A proline flanked by leucine and histidine sits in a short helical stretch of cystatin-B, a small inhibitor of cysteine proteases. Together with a longer helix, a patch of β-sheet and a nearby loop, it formed the target site for a nanobody. The structures described here were models, and every effect on binding came from a computed interface score rather than from an experiment.

Target sequence: MMCGAPSAAQPATAETQNMADQVRSQLEEKENKKFPVFEAVSFRSQVVAGTNYFIKVHVGDEEFVHLRVFQSLPHENKPLTLSNYQTNKAKHDELSYF

Starting nanobody: QVKLQESGGGLVQPGESLTLSCAVSVRISSFFTMGWYRQAPGKQREMVASINFIGIAYYLDSVKGRFTVSRDNTKNTVKLQMNSLKPEDTAIYYCNAQRYRGGKPVNYWGQGTQVTVSS

Residues are numbered sequentially along each chain, not by an antibody scheme, and belong to the nanobody unless marked as the target's. In the starting model, CDR2 lay across the target's sheet, CDR3 ran along target Q22 and N77 to L80, and T33, Y37, M47 and Q98 gathered around target P74 and H75. Each variant was built on the running best and compared with it.

T33P/F53H/I54F was predicted to bind worse than the starting design. In CDR1, proline still packed against target P74 but lacked the hydroxyl group for threonine's hydrogen bond to target Q71. In CDR2, H53 kept target E15 and lost target Y53, while F54 reached that tyrosine as well as target F43. The losses may have outweighed this gain.

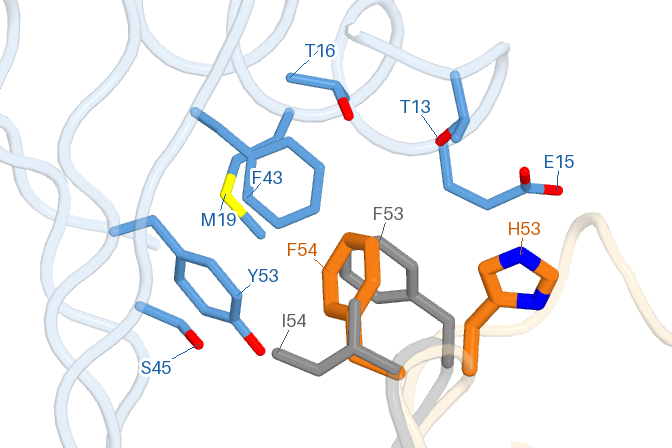
I54F and F53H near target E15, F43 and Y53, with old side chains in gray, new ones in orange and target residues in blue. Throughout, dashed lines are the polar contacts of just the one model drawn; the text counts only contacts that most of the models share.

M34L/I54P/R99G/R101E improved predicted binding and became the running best. Positions 34 and 99 had no steady target contact before or after, and 101 only grazed target Q22. The visible change was in CDR2: where isoleucine had packed on target F43, proline also met target Y53. N52 gained a hydrogen bond to target T51, and F53 reached target F43. Proline's compact ring may have let the loop settle closer to the sheet.

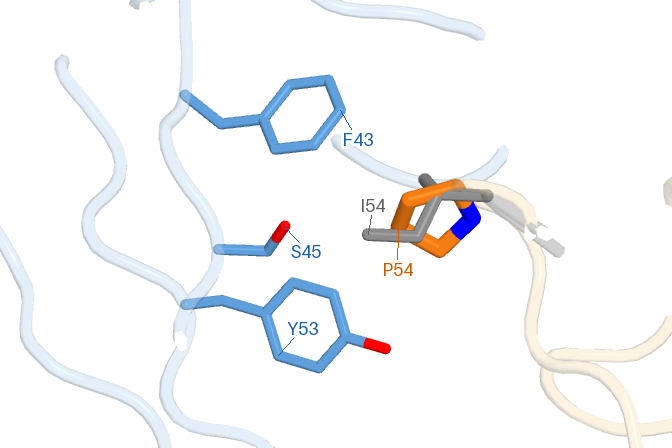
I54P beside target F43, S45 and Y53.

S29Q/F53N/P105F/N107L was far inferior by the score, and its binding pose was too uncertain to interpret. S29 had been peripheral, but F53 had covered target E15, F43 and Y53, and P105 had rested on target N77 and K78. Leucine also could not reproduce the hydrogen bond from N107 to target N77. Any of these changes could have contributed.

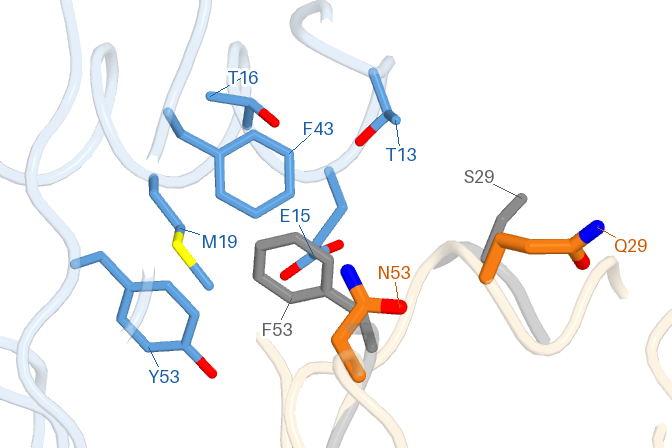
F53N and S29Q near target E15, F43 and Y53.

With S50N/N52Y/Y58G/N107S, predicted binding was greatly reduced, again without a reliable pose. S50 had only brushed target P74, whereas N52 had hydrogen-bonded to target T51 and Y53, and N107 to target N77. Y58 had packed on target G50 and L73 while bonding to target T51 and the G50 backbone. Glycine offered no substitute for its ring or hydroxyl.

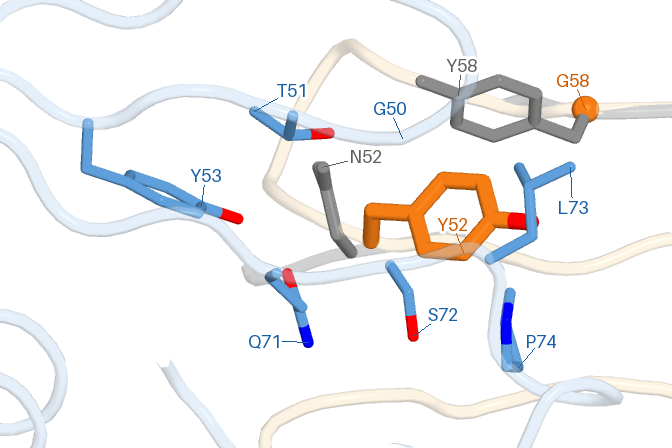
Y58G and N52Y near target G50, T51, Y53 and L73, with the variant laid onto the earlier design's pose.

S29K/Q98S/P105Q was predicted to be strongly deleterious, and the model could not place it with confidence. Q98 in CDR3 had packed on target P74 and hydrogen-bonded to both its backbone and target N77. Serine was probably too short to span them, though the simultaneous loss of P105's ring and the new charge at 29 obscured the cause.

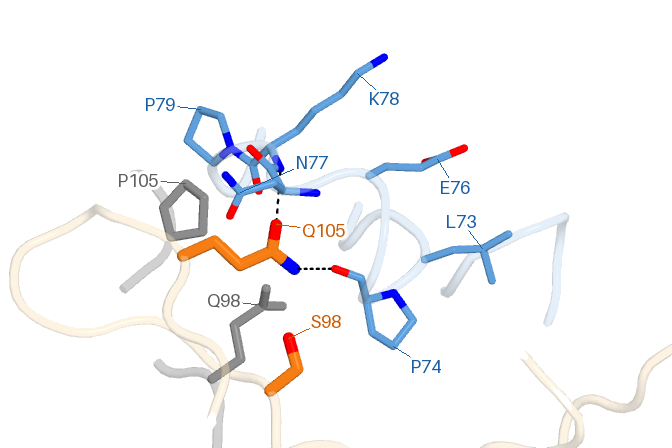
P105Q and Q98S near target P74, N77 and K78.

F32S/N52L/F53S was predicted to bind far worse. F32 had packed on target N18, M19 and L80, whereas serine hardly reached the surface. L52 touched target T51 but could not replace asparagine's hydrogen bonds, and S53 retained only target E15. CDR3 also lost backbone bonds to target Q22 and L80. New packing by S50 and Y58 on target P74 apparently could not compensate.

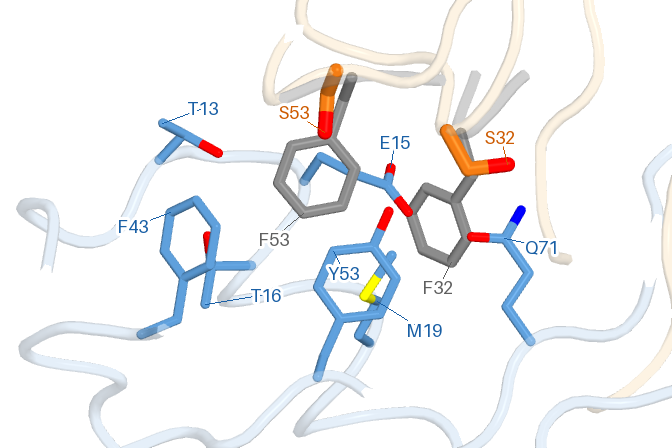
F32S and F53S near target E15, M19, F43 and Y53.

P54I, a return to the starting residue, impaired predicted binding. Isoleucine kept target F43 but lost target Y53, while N52's bond to target T51 and F53's packing on target F43 disappeared. This single swap showed that proline had contributed to the earlier gain, probably in part by positioning its neighbors.

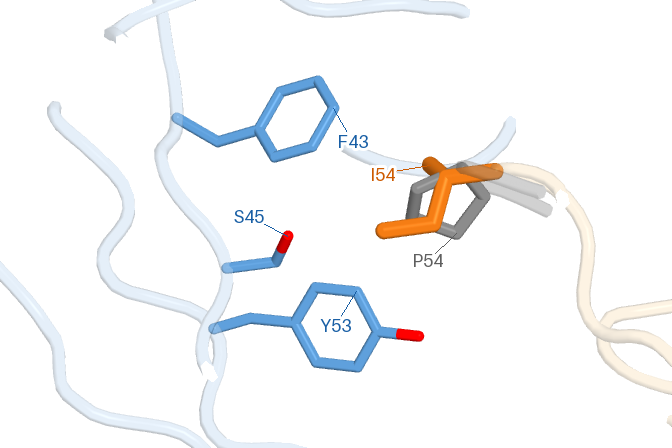
P54I next to target F43, S45 and Y53.

Y100I was also inferior by the score. This CDR3 tyrosine had packed on target Q22, P79 and L80. Isoleucine missed target P79, and the backbone hydrogen bonds from positions 100 and 102 to target Q22 vanished, as did some packing on target P74 and H75. A flat ring seemed to seat the loop better than a branched aliphatic side chain.

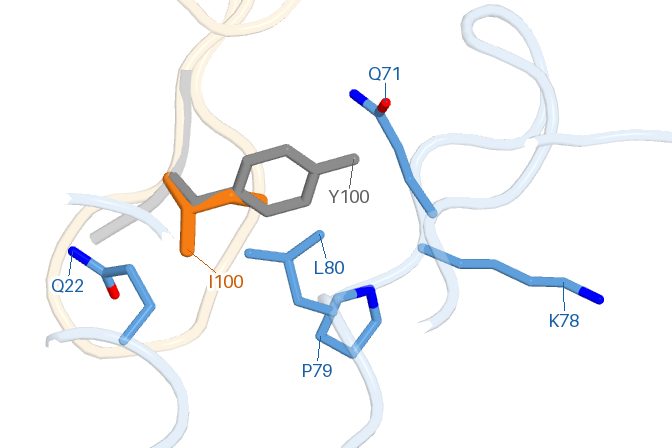
Y100I among target Q22, P79 and L80.

Q98F reduced predicted binding. Phenylalanine packed on target N77 but gave up glutamine's hydrogen bonds and its contact with target P74. Framework M47 also came away from target P74 and H75, and Y58 from target G50. The site appeared to need a polar amide more than extra hydrophobic bulk.

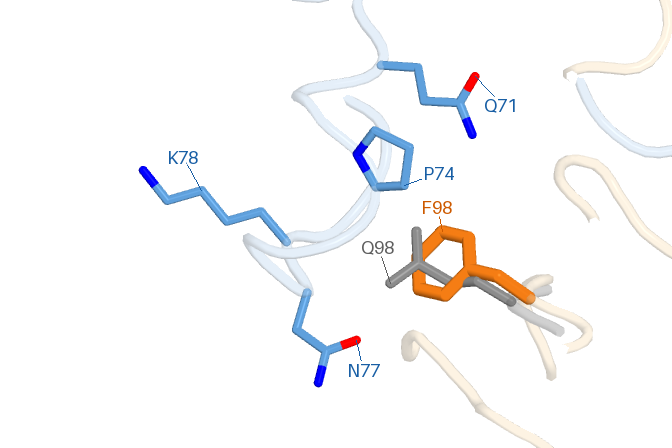
Q98F beside target P74 and N77.

S30G/F32G/P54V/G103A was predicted to impair binding severely. Position 30 stayed marginal, G32 lost all of phenylalanine's packing, and V54 touched target F43 without target Y53. A103 packed on target L80 and kept its backbone bond there, but neither it nor Y100 retained a backbone bond to target Q22. Y100 gained a bond to target Q71 instead. Fewer anchors on the target's long helix offered one plausible explanation.

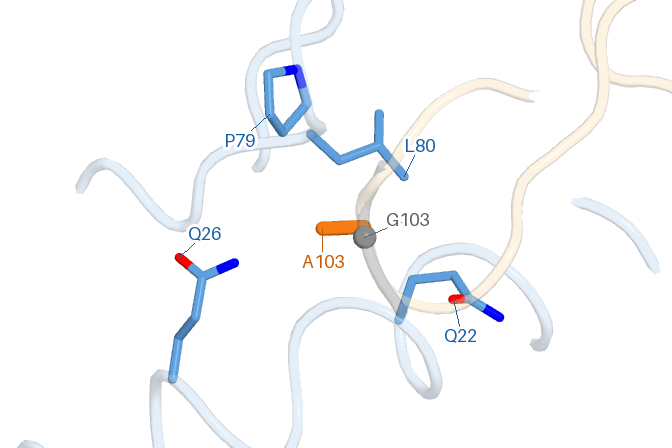
G103A near target Q22, P79 and L80.

E101Y was predicted to be neutral and was not kept. Both side chains merely skimmed target Q22, which suggested that neither charge nor aromatic character mattered much at this CDR3 position.

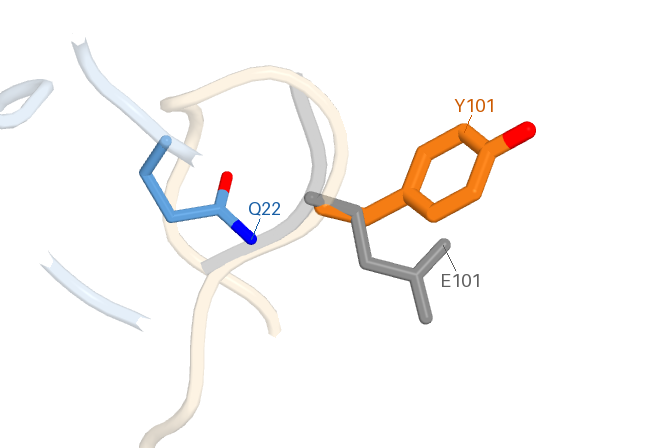
E101Y next to target Q22.

For S29N/T33W/P54L/Y100T, predicted binding fell steeply. N29 remained peripheral. W33 packed on target Q71 and P74 but lost threonine's hydrogen bond. L54 touched the same target aromatics as proline, yet N52's bond to target T51 was gone. T100 hydrogen-bonded to target Q22 through its side chain instead of its backbone and no longer covered target P79 or L80. The damage may have been spread across the loops.

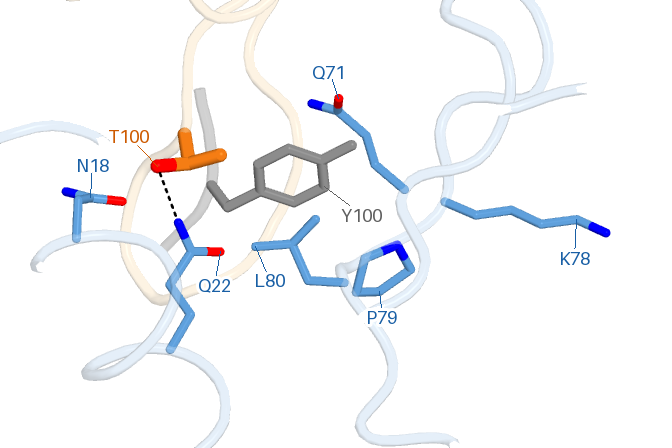
Y100T near target Q22, P79 and L80.

A57T was superior by the score and became the running best. Neither alanine nor threonine at this CDR2 position made steady contact with the target, so the contacts did not explain the gain.

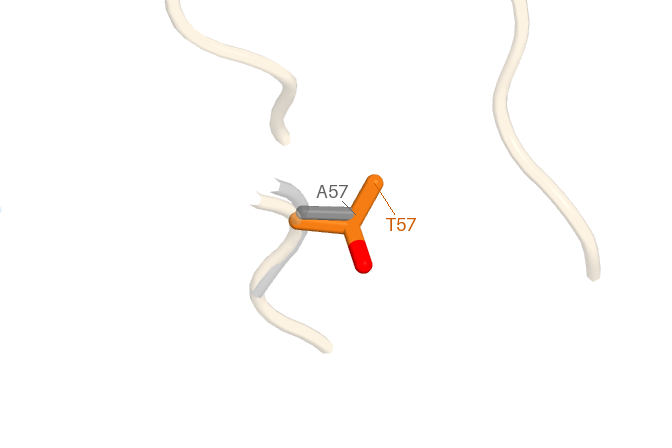
A57T, with no target residue close enough to be drawn.

S29F/P54V/Y100F was predicted to bind better and was carried forward as the running best. F29 had no steady target contact, but CDR1 engaged differently: S30 hydrogen-bonded to and packed on target E15, F31 met target A14, and F32 left target N18, M19 and L80. V54 this time preserved packing on both target F43 and Y53. F100 kept the backbone bond to target Q22 and the packing on target Q22 and L80, and added target Q71. Tyrosine's hydroxyl thus looked dispensable, although no swap could be credited alone.

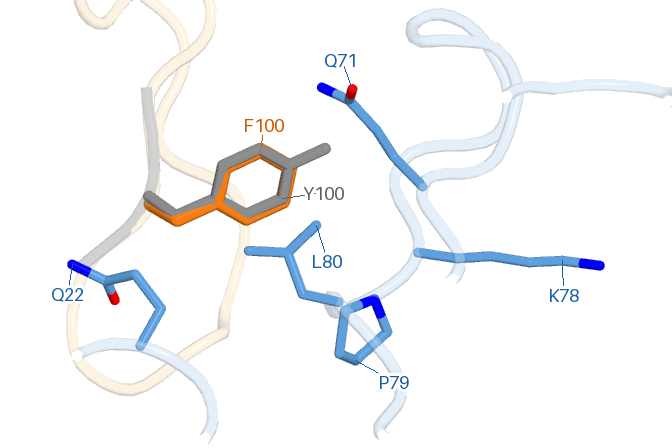
Y100F among target Q22, Q71 and L80.

T33G/F53D/F100Y was predicted to be highly deleterious and yielded no trustworthy pose. Glycine removed the side chain that had engaged target Q71 and P74. Aspartate replaced a ring lying against target Y53 and E15, and might have repelled the glutamate. Tyrosine at 100 had been tolerated earlier, making it a less likely cause.

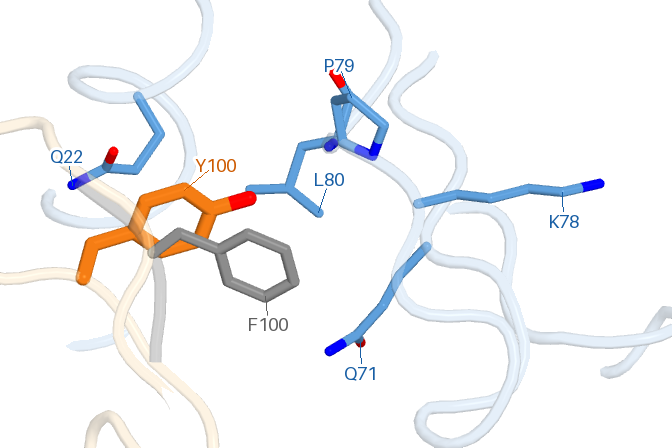
F100Y near target Q22, Q71 and L80, with the variant laid onto the earlier design's pose.

V54R/I56Y/G102H greatly reduced predicted binding and left the pose uncertain. V54 had fitted against target F43 and Y53, I56 against target V47, and G102 had offered its backbone to target Q22. Each replacement was bulkier, so crowding was a possible cause, as was a charge on the hydrophobic patch.

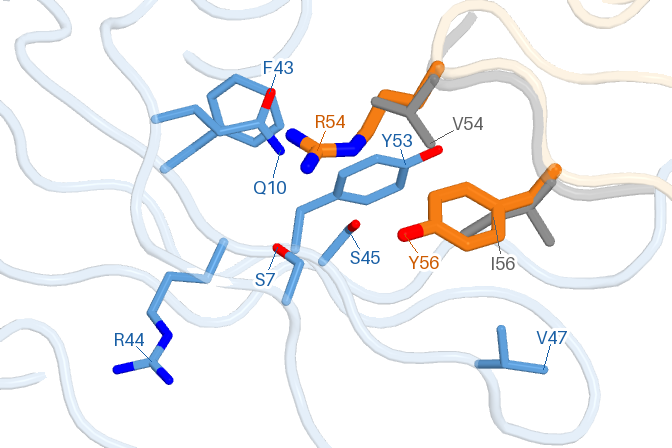
V54R and I56Y near target F43, V47 and Y53, with the variant laid onto the earlier design's pose.

V54Y/Q98W/F100W/N107S was far inferior by the score, with no dependable pose. Larger rings at 54 and 100 may have overfilled their sites on the sheet and beside target Q22. The swaps at 98 and 107 also removed the amides that had bonded to target N77.

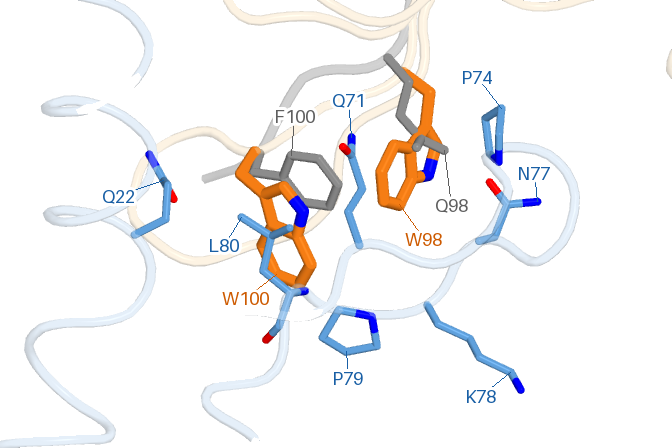
F100W and Q98W near target Q22, P74, N77 and L80, with the variant laid onto the earlier design's pose.

The best design overall carried S29F/M34L/I54V/A57T/R99G/Y100F/R101E. It was predicted to bind far better than the start, with a confidently modelled interface.

Final nanobody: QVKLQESGGGLVQPGESLTLSCAVSVRIFSFFTLGWYRQAPGKQREMVASINFVGITYYLDSVKGRFTVSRDNTKNTVKLQMNSLKPEDTAIYYCNAQGFEGGKPVNYWGQGTQVTVSS

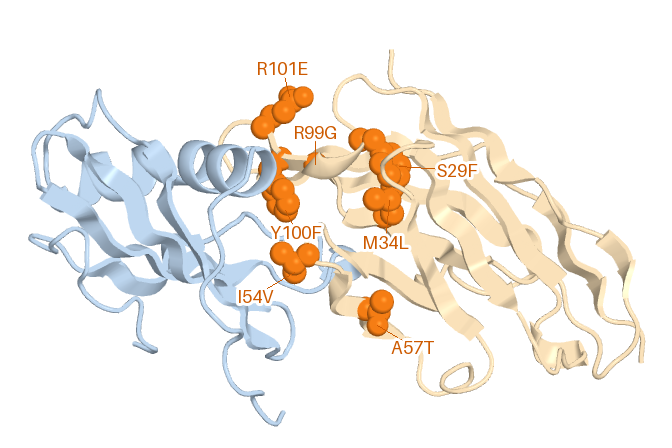
The whole final complex, with the target in pale blue, the nanobody in pale orange and side chains that differ from the start as orange spheres.

Against this target, the predictions favored compact hydrophobic packing on the sheet: proline or, in the final context, valine at 54 against target F43 and Y53, with F53 alongside and I56 on target V47. They favored phenylalanine or tyrosine at 100 between target Q22 and L80, with glycines at 102 and 103 presenting backbone to the target. Q98 had the clearest support among the polar anchors, bridging target P74 and N77. The best design also retained T33 for target Q71, N52 for target T51 and Y53, and N107 for target N77, with Y37, M47, Y58 and P105 packing along target L73 to K78. S30 and F31 held the helix near target E15, while position 101 tolerated varied chemistry.

The predictions disfavored isoleucine at 54 or 100 and phenylalanine at 98. Variants that stripped rings from the interface, replaced hydrogen-bonding side chains with hydrophobic ones, or put large residues at 54 also scored poorly, though that evidence came mostly from combined swaps.